# Side-chain changes in a nanobody against a Tepidiphilus periplasmic binding protein

The target is a periplasmic binding protein from Tepidiphilus, possibly a single domain of it: MKTPRVWHRQLFVIVAFFACVAQAQEGPRRVVSVNLCADQLLLRLAPERVIAITTLSRRADLAPDPTLGADKPAIRGSAEEILALRPDLVVFGPFSAAATRTLLERLGLPVYTLPYVESLDALRDAIRTLGRLVHEPERAAALETRLDALARPLGVEGETPVILYYLQGGYSAGRGTWVGELIERSGGINAAERAGLIGHGDLPLERALAARPTRWWRTVYQNDTPTLGERLLAHPALRRQAGEPHWLPSWAITCAGPWSFEALERLR

The starting nanobody, numbered sequentially like the target, is: QVQLQESGGGLVQAGGSLRLSCAASGSISKMMAVGWYRQAPGKQREFVAISVIFFTDYAGSVKGRFTISRDNAKNTVYLQMNSLEPEDTAVYYCNVQDKKSEYWGQGTQVTVSA

Computed backbone of the complex, before any changes:
């Protein structure tokens, strides 16, 4: 008669050995991303671990690469959709629905919220943190190396440009913004910061002009299309002082990432 | 303390239009994301529209008929609703997020009669 102690020890050893091997190779295997910016980072860090992404990553105007993760289901990120996928990690953005996150936490699911990235250092921290969470520290280091190469300031022929980011209605990006990082990387001086703007906000046109911009940048999103007359008449004083605006693709600044600097390379 | 106050709801016939407003008061910092959600009786709250700093998106059922907008100087969010259908009948909620917190309005009833 087999003793229960010997049978349970052999079964326990087999189960314990399998668990140890699984933990050594593990990290989350069923990552659900419910944020555009998280989608684009995670698909570069651990595409094989990501089992779903947002429908926003299919929009060519928002996603740096809308074909990335084409084999993945795209979801809207409802609690029902997420739970049906049986995730072992859910990654939210900084502006994701708090009620869904709270429910998943109460159910004991691991969640992570990607912070709002406004600087190069914060982007490096986000890449490293996501890399640790998905057990891909070497891919994170490689992405940081690529980021550092892309983020080296571009040379500028002639005088240093003074660049204003300025939308219809006067919304701008000053000190401590991602757009500000891009302006400085392009070799320019941030006109909105020079005008005293901290963060994103409205900048009265007279203060914008007083900063003496020599170039200006704009972005138009898919559902925010000015008429021809509005485009021709928008900010005529800026057009006289700084010429025609450079139009940034919306995917270059919607999410902070290495792709933002790649977009700047194409504008040269 | 931040409060959101919706207005502009009411009864309208199918094909009509309404404009919802949501005014934020109190010590709100810059609005980073603004949105509209709705809840019909017996249903879960569903997404209608969102405006983040750099993009706007809509539920498929309202795209082309509804327009979200905002006036950051007045801390006010709008929803222009055109070509209204009976299926748009719901309580509409404003949502505003700054860097640290999320705020919800109390809701305003929209009723679309056939």
């Amino acid at each position: 008669m087999k003793t229960p102690r010997v049978w349970h020890r052999q079964l326990f050893v087999i189960v314990a050995f399998f668990a140890c091997v699984a933990q050594a190779q593990e990290g989350p295997r069923r990552v659900v991303s419910v944020n555009l910016c998280a989608d684009q980072l995670l698909l570069r860090l651990a595409p094989e671990r990501v089992i779903a992404i947002t429908t926003l990553s299919r929009r060519a105007d928002l996603a740096p690469d809308p074909t990335l993760g084409a084999d993945k289901p795209a979801i809207r990120g409802s609690a029902e959709e997420i739970l049906a996928l049986r995730p072992d990690l859910v990654v939210f953005g900084p502006f994701s629905a708090a009620a869904t996150r709270t429910l998943l936490e109460r159910l004991g699911l691991p969640v992570y919220t990607l912070p709002y990235v406004e600087s190069l250092d914060a982007l490096r921290d986000a890449i490293r943190t996501l890399g640790r969470l998905v057990h891909e520290p070497e891919r994170a280091a490689a992405l940081e190396t690529r980021l550092d190469a892309l983020a080296r300031p571009l040379g500028v022929e002639g005088e240093t440009p003074v660049i204003l980011y300025y939308l219809q209605g006067g919304y701008s990006a000053g000190r401590g913004t991602w757009v500000g990082e891009l302006i400085e990387r392009s070799g320019g001086i941030n006109a909105a910061e020079r005008a005293g703007l901290i963060g994103h906000g409205d900048l009265p046109l007279e203060r914008a002009l007083a900063a003496r911009p020599t170039r200006w940048w704009r972005t138009v999103y898919q559902n925010d299309t000015p008429t021809l007359g509005e485009r021709l008449l928008a900010h005529p004083a800026l057009r006289r002082q700084a010429g025609e605006p450079h139009w940034l693709p919306s995917w270059a600044i919607t999410c902070a990432g290495p792709w933002s600097f790649e977009a700047l390379e194409r504008l040269r | 303390q931040v409060q959101l106050q919706e207005s502009g709801g009411g009864l309208v016939q199918a094909g009509g239009s309404l404009r919802l407003s949501c005014a934020a008061s109190g010590s709100i910092s810059k609005m980073m994301a603004v949105g509209w959600y709705r809840q019909a009786p017996g249903k879960q709250r569903e997404f209608v529209a969102i405006s983040v700093i750099f993009f706007t998106d809509y539920a498929g059922s309202v795209k082309g008929r509804f327009t979200i907008s905002r006036d950051n100087a007045k801390n006010t969010v709008y929803l222009q609703m055109n070509s209204l259908e009976p299926e748009d009948t719901a309580v509409y909620y404003c949502n505003v997020q700054d860097k640290k917190s999320e705020y919800w309005g109390q809701g305003t009833q929209v009723t679309v009669s056939a």

All structures here are computer models, and every effect on binding is predicted from them rather than measured.

## Asp57→Ala

Predicted binding to the target falls after Asp57→Ala. The change removes a negative charge from the binder's CDR2 and leaves only a methyl group. Neither this candidate nor the starting design settles into a reliable binding position, so no lost contact can be identified. The starting design remains the incumbent.

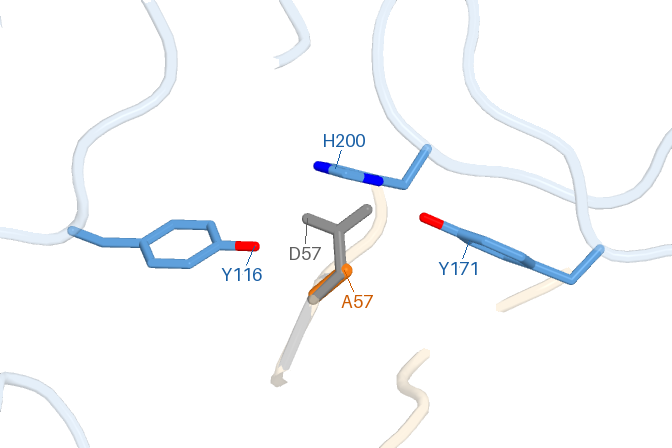
Asp57→Ala near target Tyr116, Tyr171 and His200, with the old binder overlaid on the new pose, the old side chain in gray, the new in orange and target residues in blue. Dashes in these pictures mark polar contacts in a single prediction; the text follows the consensus of the predictions, so the two can differ.

## Ile53→Tyr/Phe54→Leu

With Ile53→Tyr/Phe54→Leu in place, the binder is predicted to underperform the incumbent. One CDR2 position gains an aromatic ring while its neighbor loses one. The placement on the target stays uncertain, leaving the decline unexplained, and both changes are dropped.

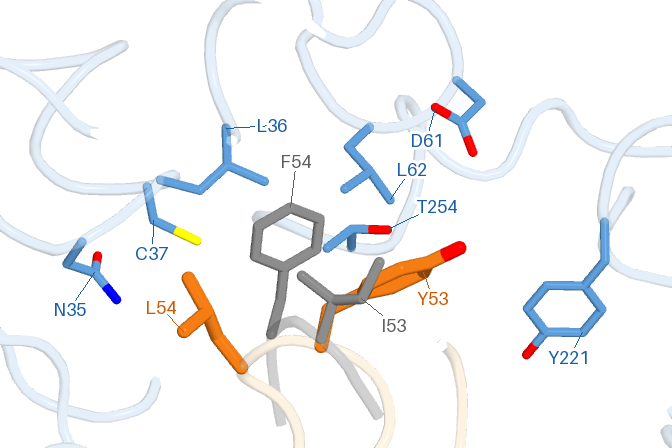
Ile53→Tyr/Phe54→Leu with target Leu36, Leu62, Tyr221 and Thr254, the old binder overlaid on the new pose.

## Ile53→Leu/Phe55→Arg

Ile53→Leu/Phe55→Arg leaves the modelled hold on the target looser than the incumbent's. The first change merely moves a branch in a hydrophobic side chain, while the second puts a positive charge in place of a CDR2 ring. No dependable contacts tell their effects apart, and neither is kept.

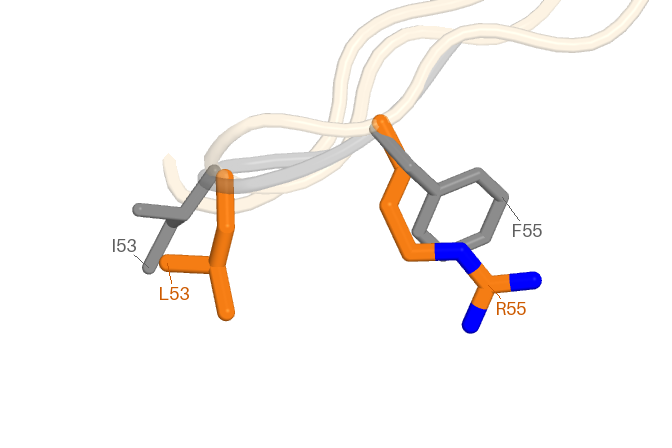
Ile53→Leu/Phe55→Arg, the old binder overlaid on the new pose, with no target residue close enough to draw.

## Ile53→Pro/Asp57→Thr

The sequence containing Ile53→Pro/Asp57→Thr is expected to bind more loosely. Proline restricts the CDR2 backbone, and threonine removes a charge. Either could matter, but the modelled complex is too uncertain to say, and the incumbent stands.

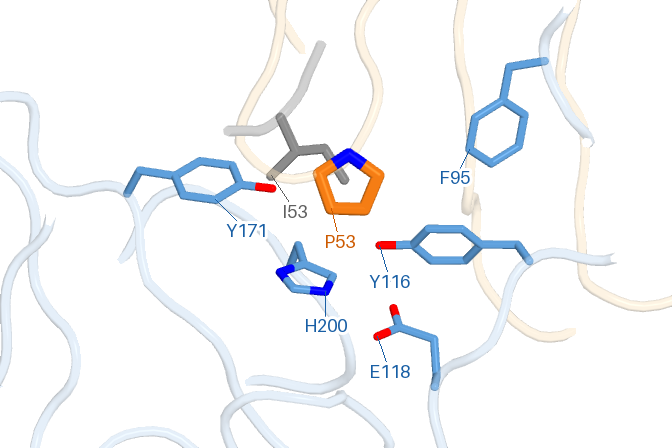
Ile53→Pro with target Phe95, Tyr116, Tyr171 and His200.

## Tyr58→Phe/Lys99→Arg

Tyr58→Phe/Lys99→Arg weakens the predicted interaction. Both changes are conservative: CDR2 loses a hydroxyl, and CDR3 carries its positive charge on a broader, flatter group. With no settled interface to explain the result, the pair is set aside.

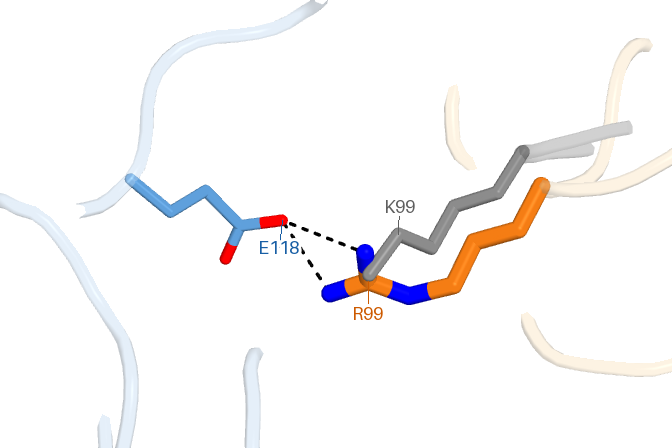
Lys99→Arg with target Glu118.

## Ile53→Gly/Lys99→Arg

Computed binding is reduced after Ile53→Gly/Lys99→Arg. Glycine strips away a hydrophobic side chain and makes CDR2 more flexible, while arginine preserves the CDR3 charge. The pose is again unreliable, and neither change is retained. All four replacements of Ile53 so far have fared worse, though each came with a second change.

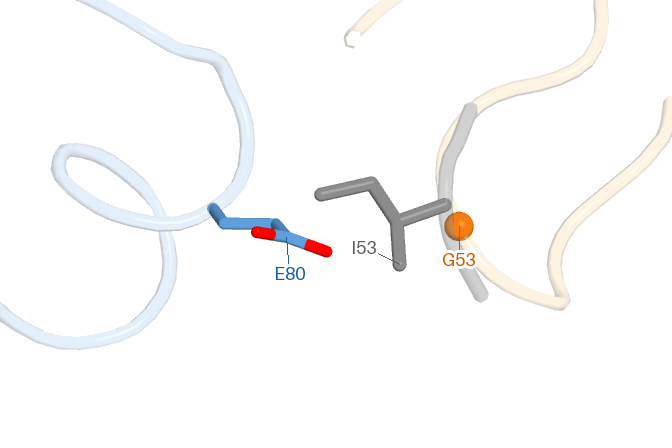
Ile53→Gly with target Glu80, the old binder overlaid on the new pose.

## Met32→Ser/Phe54→Val

With Met32→Ser/Phe54→Val, the binder appears in the model to fall short of the incumbent. Both changes shrink a nonpolar side chain, one in CDR1 and one in CDR2. That may leave less surface to bury, although no trustworthy contacts confirm it. The candidate is discarded.

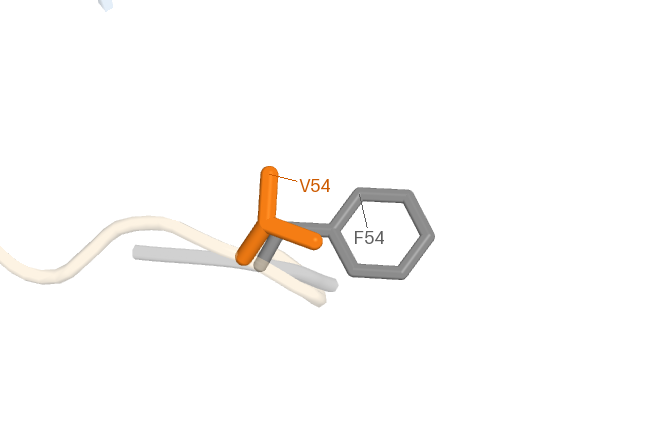
Phe54→Val, the old binder overlaid on the new pose, with no target residue within drawing range.

## Lys99→His

Lys99→His loosens the binder's predicted hold. Histidine is shorter than lysine and mostly uncharged at neutral pH, so reach or charge may matter at this CDR3 position. The binder's placement is still unresolved, so this is only an inference. The starting design stays the incumbent.

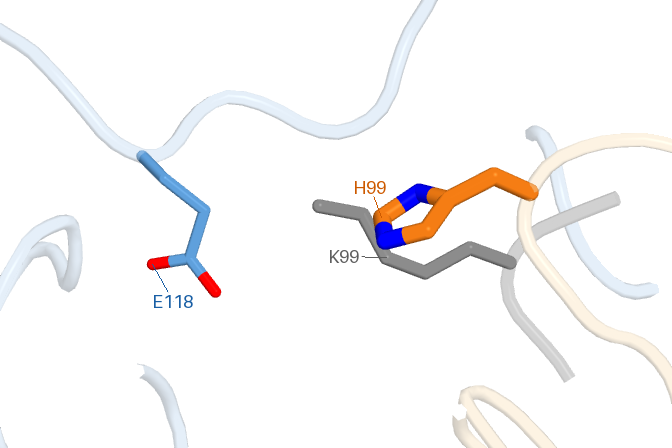
Lys99→His with target Glu118.

## Ala33→Glu/Phe54→Met

The sequence containing Ala33→Glu/Phe54→Met is predicted to bind more tightly, and it becomes the incumbent. A well-defined interface now appears. The binder's Met54 in CDR2 rests against target Tyr171 on a strand, Tyr221 in a loop and Ile253 in a helix. A flexible, nonpolar side chain is plausibly well suited to these ring faces and aliphatic surfaces.

The binder's Glu33 in CDR1 only grazes target Ser96. Methionine has the more substantial contacts, but the changes arrive together and neither can be credited alone.

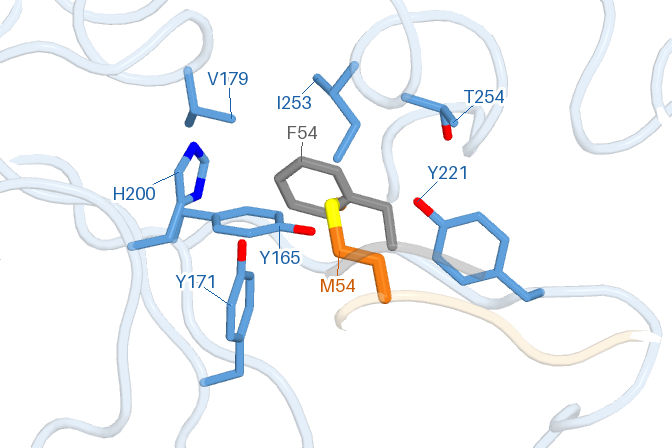
Phe54→Met with target Tyr165, Tyr171, His200, Tyr221 and Ile253.

## Glu33→Asp/Phe55→Leu

Glu33→Asp/Phe55→Leu greatly weakens the predicted interaction. In the incumbent, the binder's Phe55 lies against target Leu56, Leu62, Tyr221 and Thr254, a largely nonpolar patch assembled from helices and loops. Leucine is also hydrophobic, but it is smaller and lacks a flat ring, so it may fill this site poorly.

Aspartate keeps the charge of Glu33 but shortens a side chain that only just reaches target Ser96. The candidate loses the defined pose, and both changes are rejected.

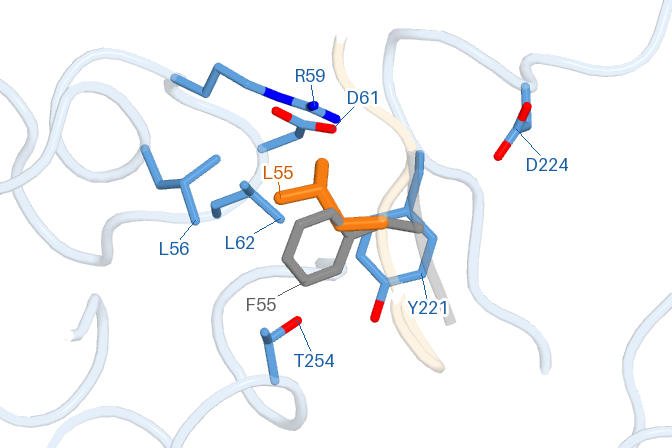
Phe55→Leu with target Leu56, Leu62, Tyr221 and Thr254, the candidate overlaid on the earlier design's pose.

## Lys30→Val/Tyr58→Gln

Modelled binding drops sharply after Lys30→Val/Tyr58→Gln. The incumbent's Lys30, in CDR1, makes a hydrogen bond to the backbone of target His200, a strand residue. Valine's short hydrocarbon side chain cannot donate such a bond. In CDR2, glutamine replaces a ring that lightly brushes target Asn223.

The lost hydrogen bond is a plausible cause, but the candidate has no reliable pose and the two effects cannot be separated. The incumbent is unchanged.

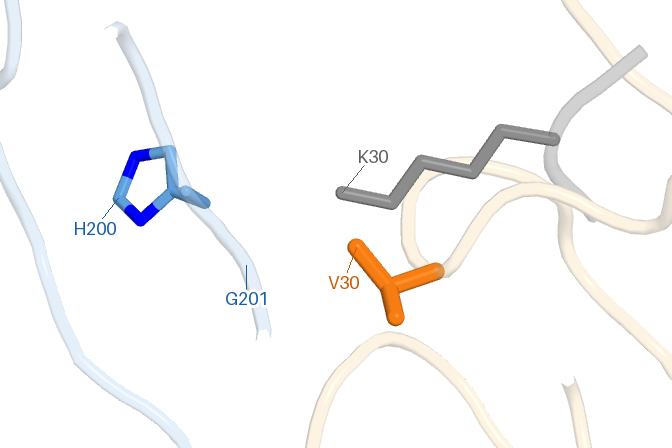
Lys30→Val with target His200 and Gly201, the candidate overlaid on the earlier design's pose.

## Met54→Tyr

With Met54→Tyr in place, the binder is predicted to outbind the incumbent. Tyrosine keeps methionine's contacts with target Tyr221 and Ile253 and gives up the one with Tyr171. It gains packing against the target's strand residues Tyr165 and His200, along with a hydrogen bond to His200.

Because this is a single change, the gain belongs to position 54. The site seems to reward a side chain that offers both a broad nonpolar face and a polar tip, a combination lacking in the phenylalanine, leucine, valine and methionine seen here earlier. Tyr54 joins Glu33 in the new incumbent.

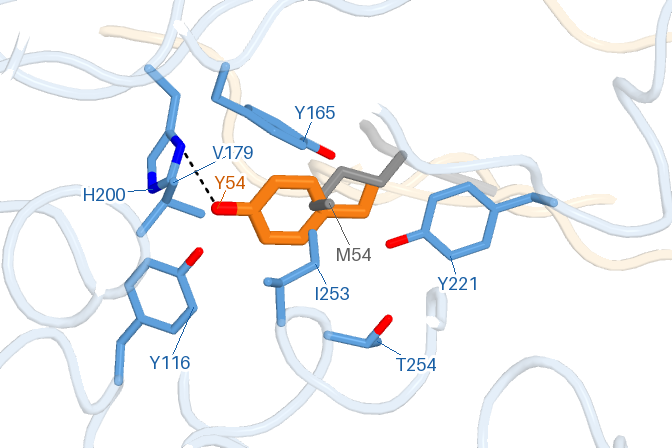
Met54→Tyr with target Tyr165, His200, Tyr221 and Ile253.

## Glu33→Thr/Phe55→Leu

Glu33→Thr/Phe55→Leu leaves the computed hold far looser than the incumbent's. Threonine removes the charge and reach of Glu33, which now skims target Phe95. Leucine again replaces the ring that sits against target Leu56, Leu62, Tyr221 and Thr254. The pose becomes uncertain, and the pair is dropped.

Two large losses now share Phe55→Leu, which suggests that the ring matters. Both also replace Glu33, however, so its modest contact does not rule it out as a cause.

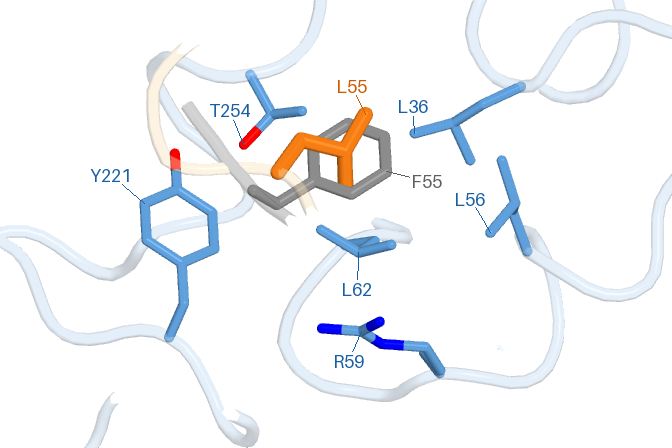
Phe55→Leu with target Leu36, Leu56, Leu62, Tyr221 and Thr254, the candidate overlaid on the earlier design's pose.

## Val52→Glu/Lys99→Arg

The sequence containing Val52→Glu/Lys99→Arg is expected to bind much more tightly, and it takes over as incumbent with both changes. Where the binder's Lys99 only grazes target Phe95, Arg99 lightly touches Phe95, Tyr116 and Glu118, all in loops. Arginine's flat, positive group may suit these aromatic and acidic neighbors, although no salt bridge is seen. Position 52 in CDR2 has no lasting target contact as either valine or glutamate.

These light contacts do not account for so large a gain. Lys99→Arg also appeared in two weaker candidates, with different partners and on the starting sequence, so the credit stays with the pair in this setting.

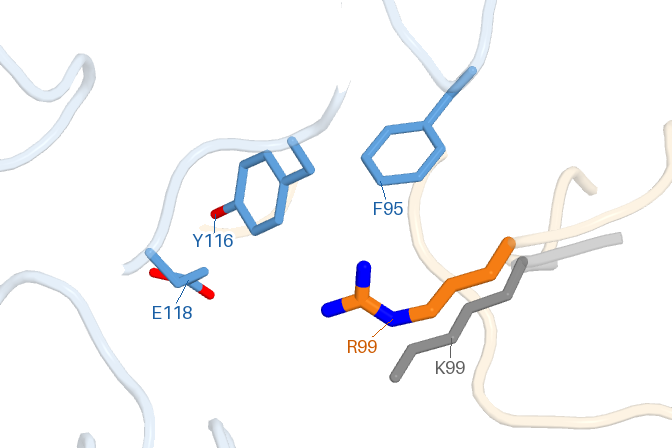
Lys99→Arg with target Phe95, Tyr116 and Glu118.

## Ile53→Phe/Asp57→Trp

Ile53→Phe/Asp57→Trp severely weakens the modelled interaction. The incumbent's Asp57 lies against target Leu56 and forms salt bridges with two target loop residues, Arg59 and Arg76. Bulky, neutral tryptophan cannot replace that charge pairing. The binder's Ile53 nestles against target Tyr116, Tyr171 and His200, where phenylalanine may be too large or the wrong shape.

The candidate has no dependable pose, either change could be responsible, and neither is kept. A need for the acid would also fit the earlier declines with alanine and threonine at position 57.

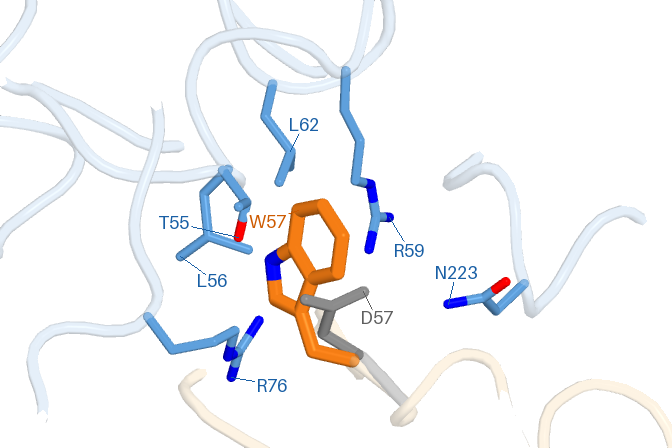
Asp57→Trp with target Leu56, Arg59 and Arg76, the candidate overlaid on the earlier design's pose.

## The best design

The best design carries Ala33→Glu/Val52→Glu/Phe54→Tyr/Lys99→Arg. It is predicted to bind far better than the starting nanobody, through a confidently modelled interface.

Its sequence is: QVQLQESGGGLVQAGGSLRLSCAASGSISKMMEVGWYRQAPGKQREFVAISEIYFTDYAGSVKGRFTISRDNAKNTVYLQMNSLEPEDTAVYYCNVQDRKSEYWGQGTQVTVSA

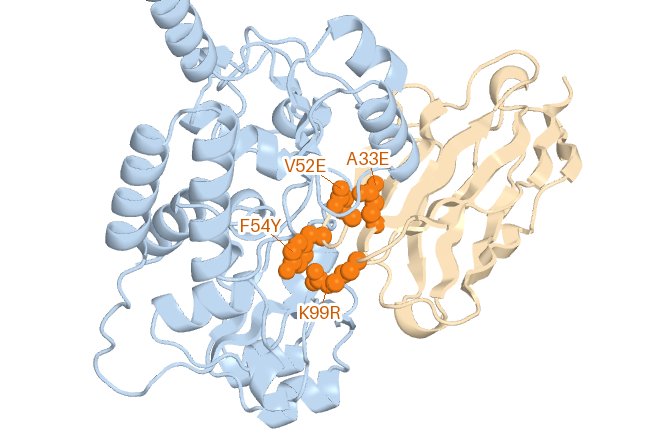
The whole final complex, with the target in pale blue, the binder in pale orange and side chains that differ from the start as orange spheres.

## What this target wants from a binder

The predictions favor an interface centered on the binder's CDR2. Position 53 suits a branched hydrophobic side chain, specifically isoleucine, against target Tyr116, Tyr171 and His200. Position 54 does best with tyrosine, which both packs and hydrogen-bonds to target His200. Position 55 suits a phenylalanine ring among target Leu36, Leu56, Leu62, Tyr221 and Thr254, and position 57 an acid facing target Arg59 and Arg76. The binder's Thr56 adds backbone hydrogen bonds to target Arg59 and Asn223, while its Tyr58 rests on Asn223.

Around this core, the models favor a hydrogen-bond donor at binder position 30 for the backbone of target His200. Binder Met32 covers target Phe95 and Tyr116, and framework Phe47 lies against target Arg76. In CDR3, Gln97 hydrogen-bonds to the target backbone at Phe95 and Ser96, and Glu102 does so at Ala98. Glu33, Glu52 and Arg99 are worth keeping, although their individual contributions are unresolved.

The predictions argue against removing the charge at 57, shortening Glu33, or replacing Lys30, Ile53 or Phe55, and against histidine at 99. Most of these warnings rest on paired changes. Only the preferences for aspartate over alanine at 57, lysine over histidine at 99 and tyrosine over methionine at 54 come from single changes.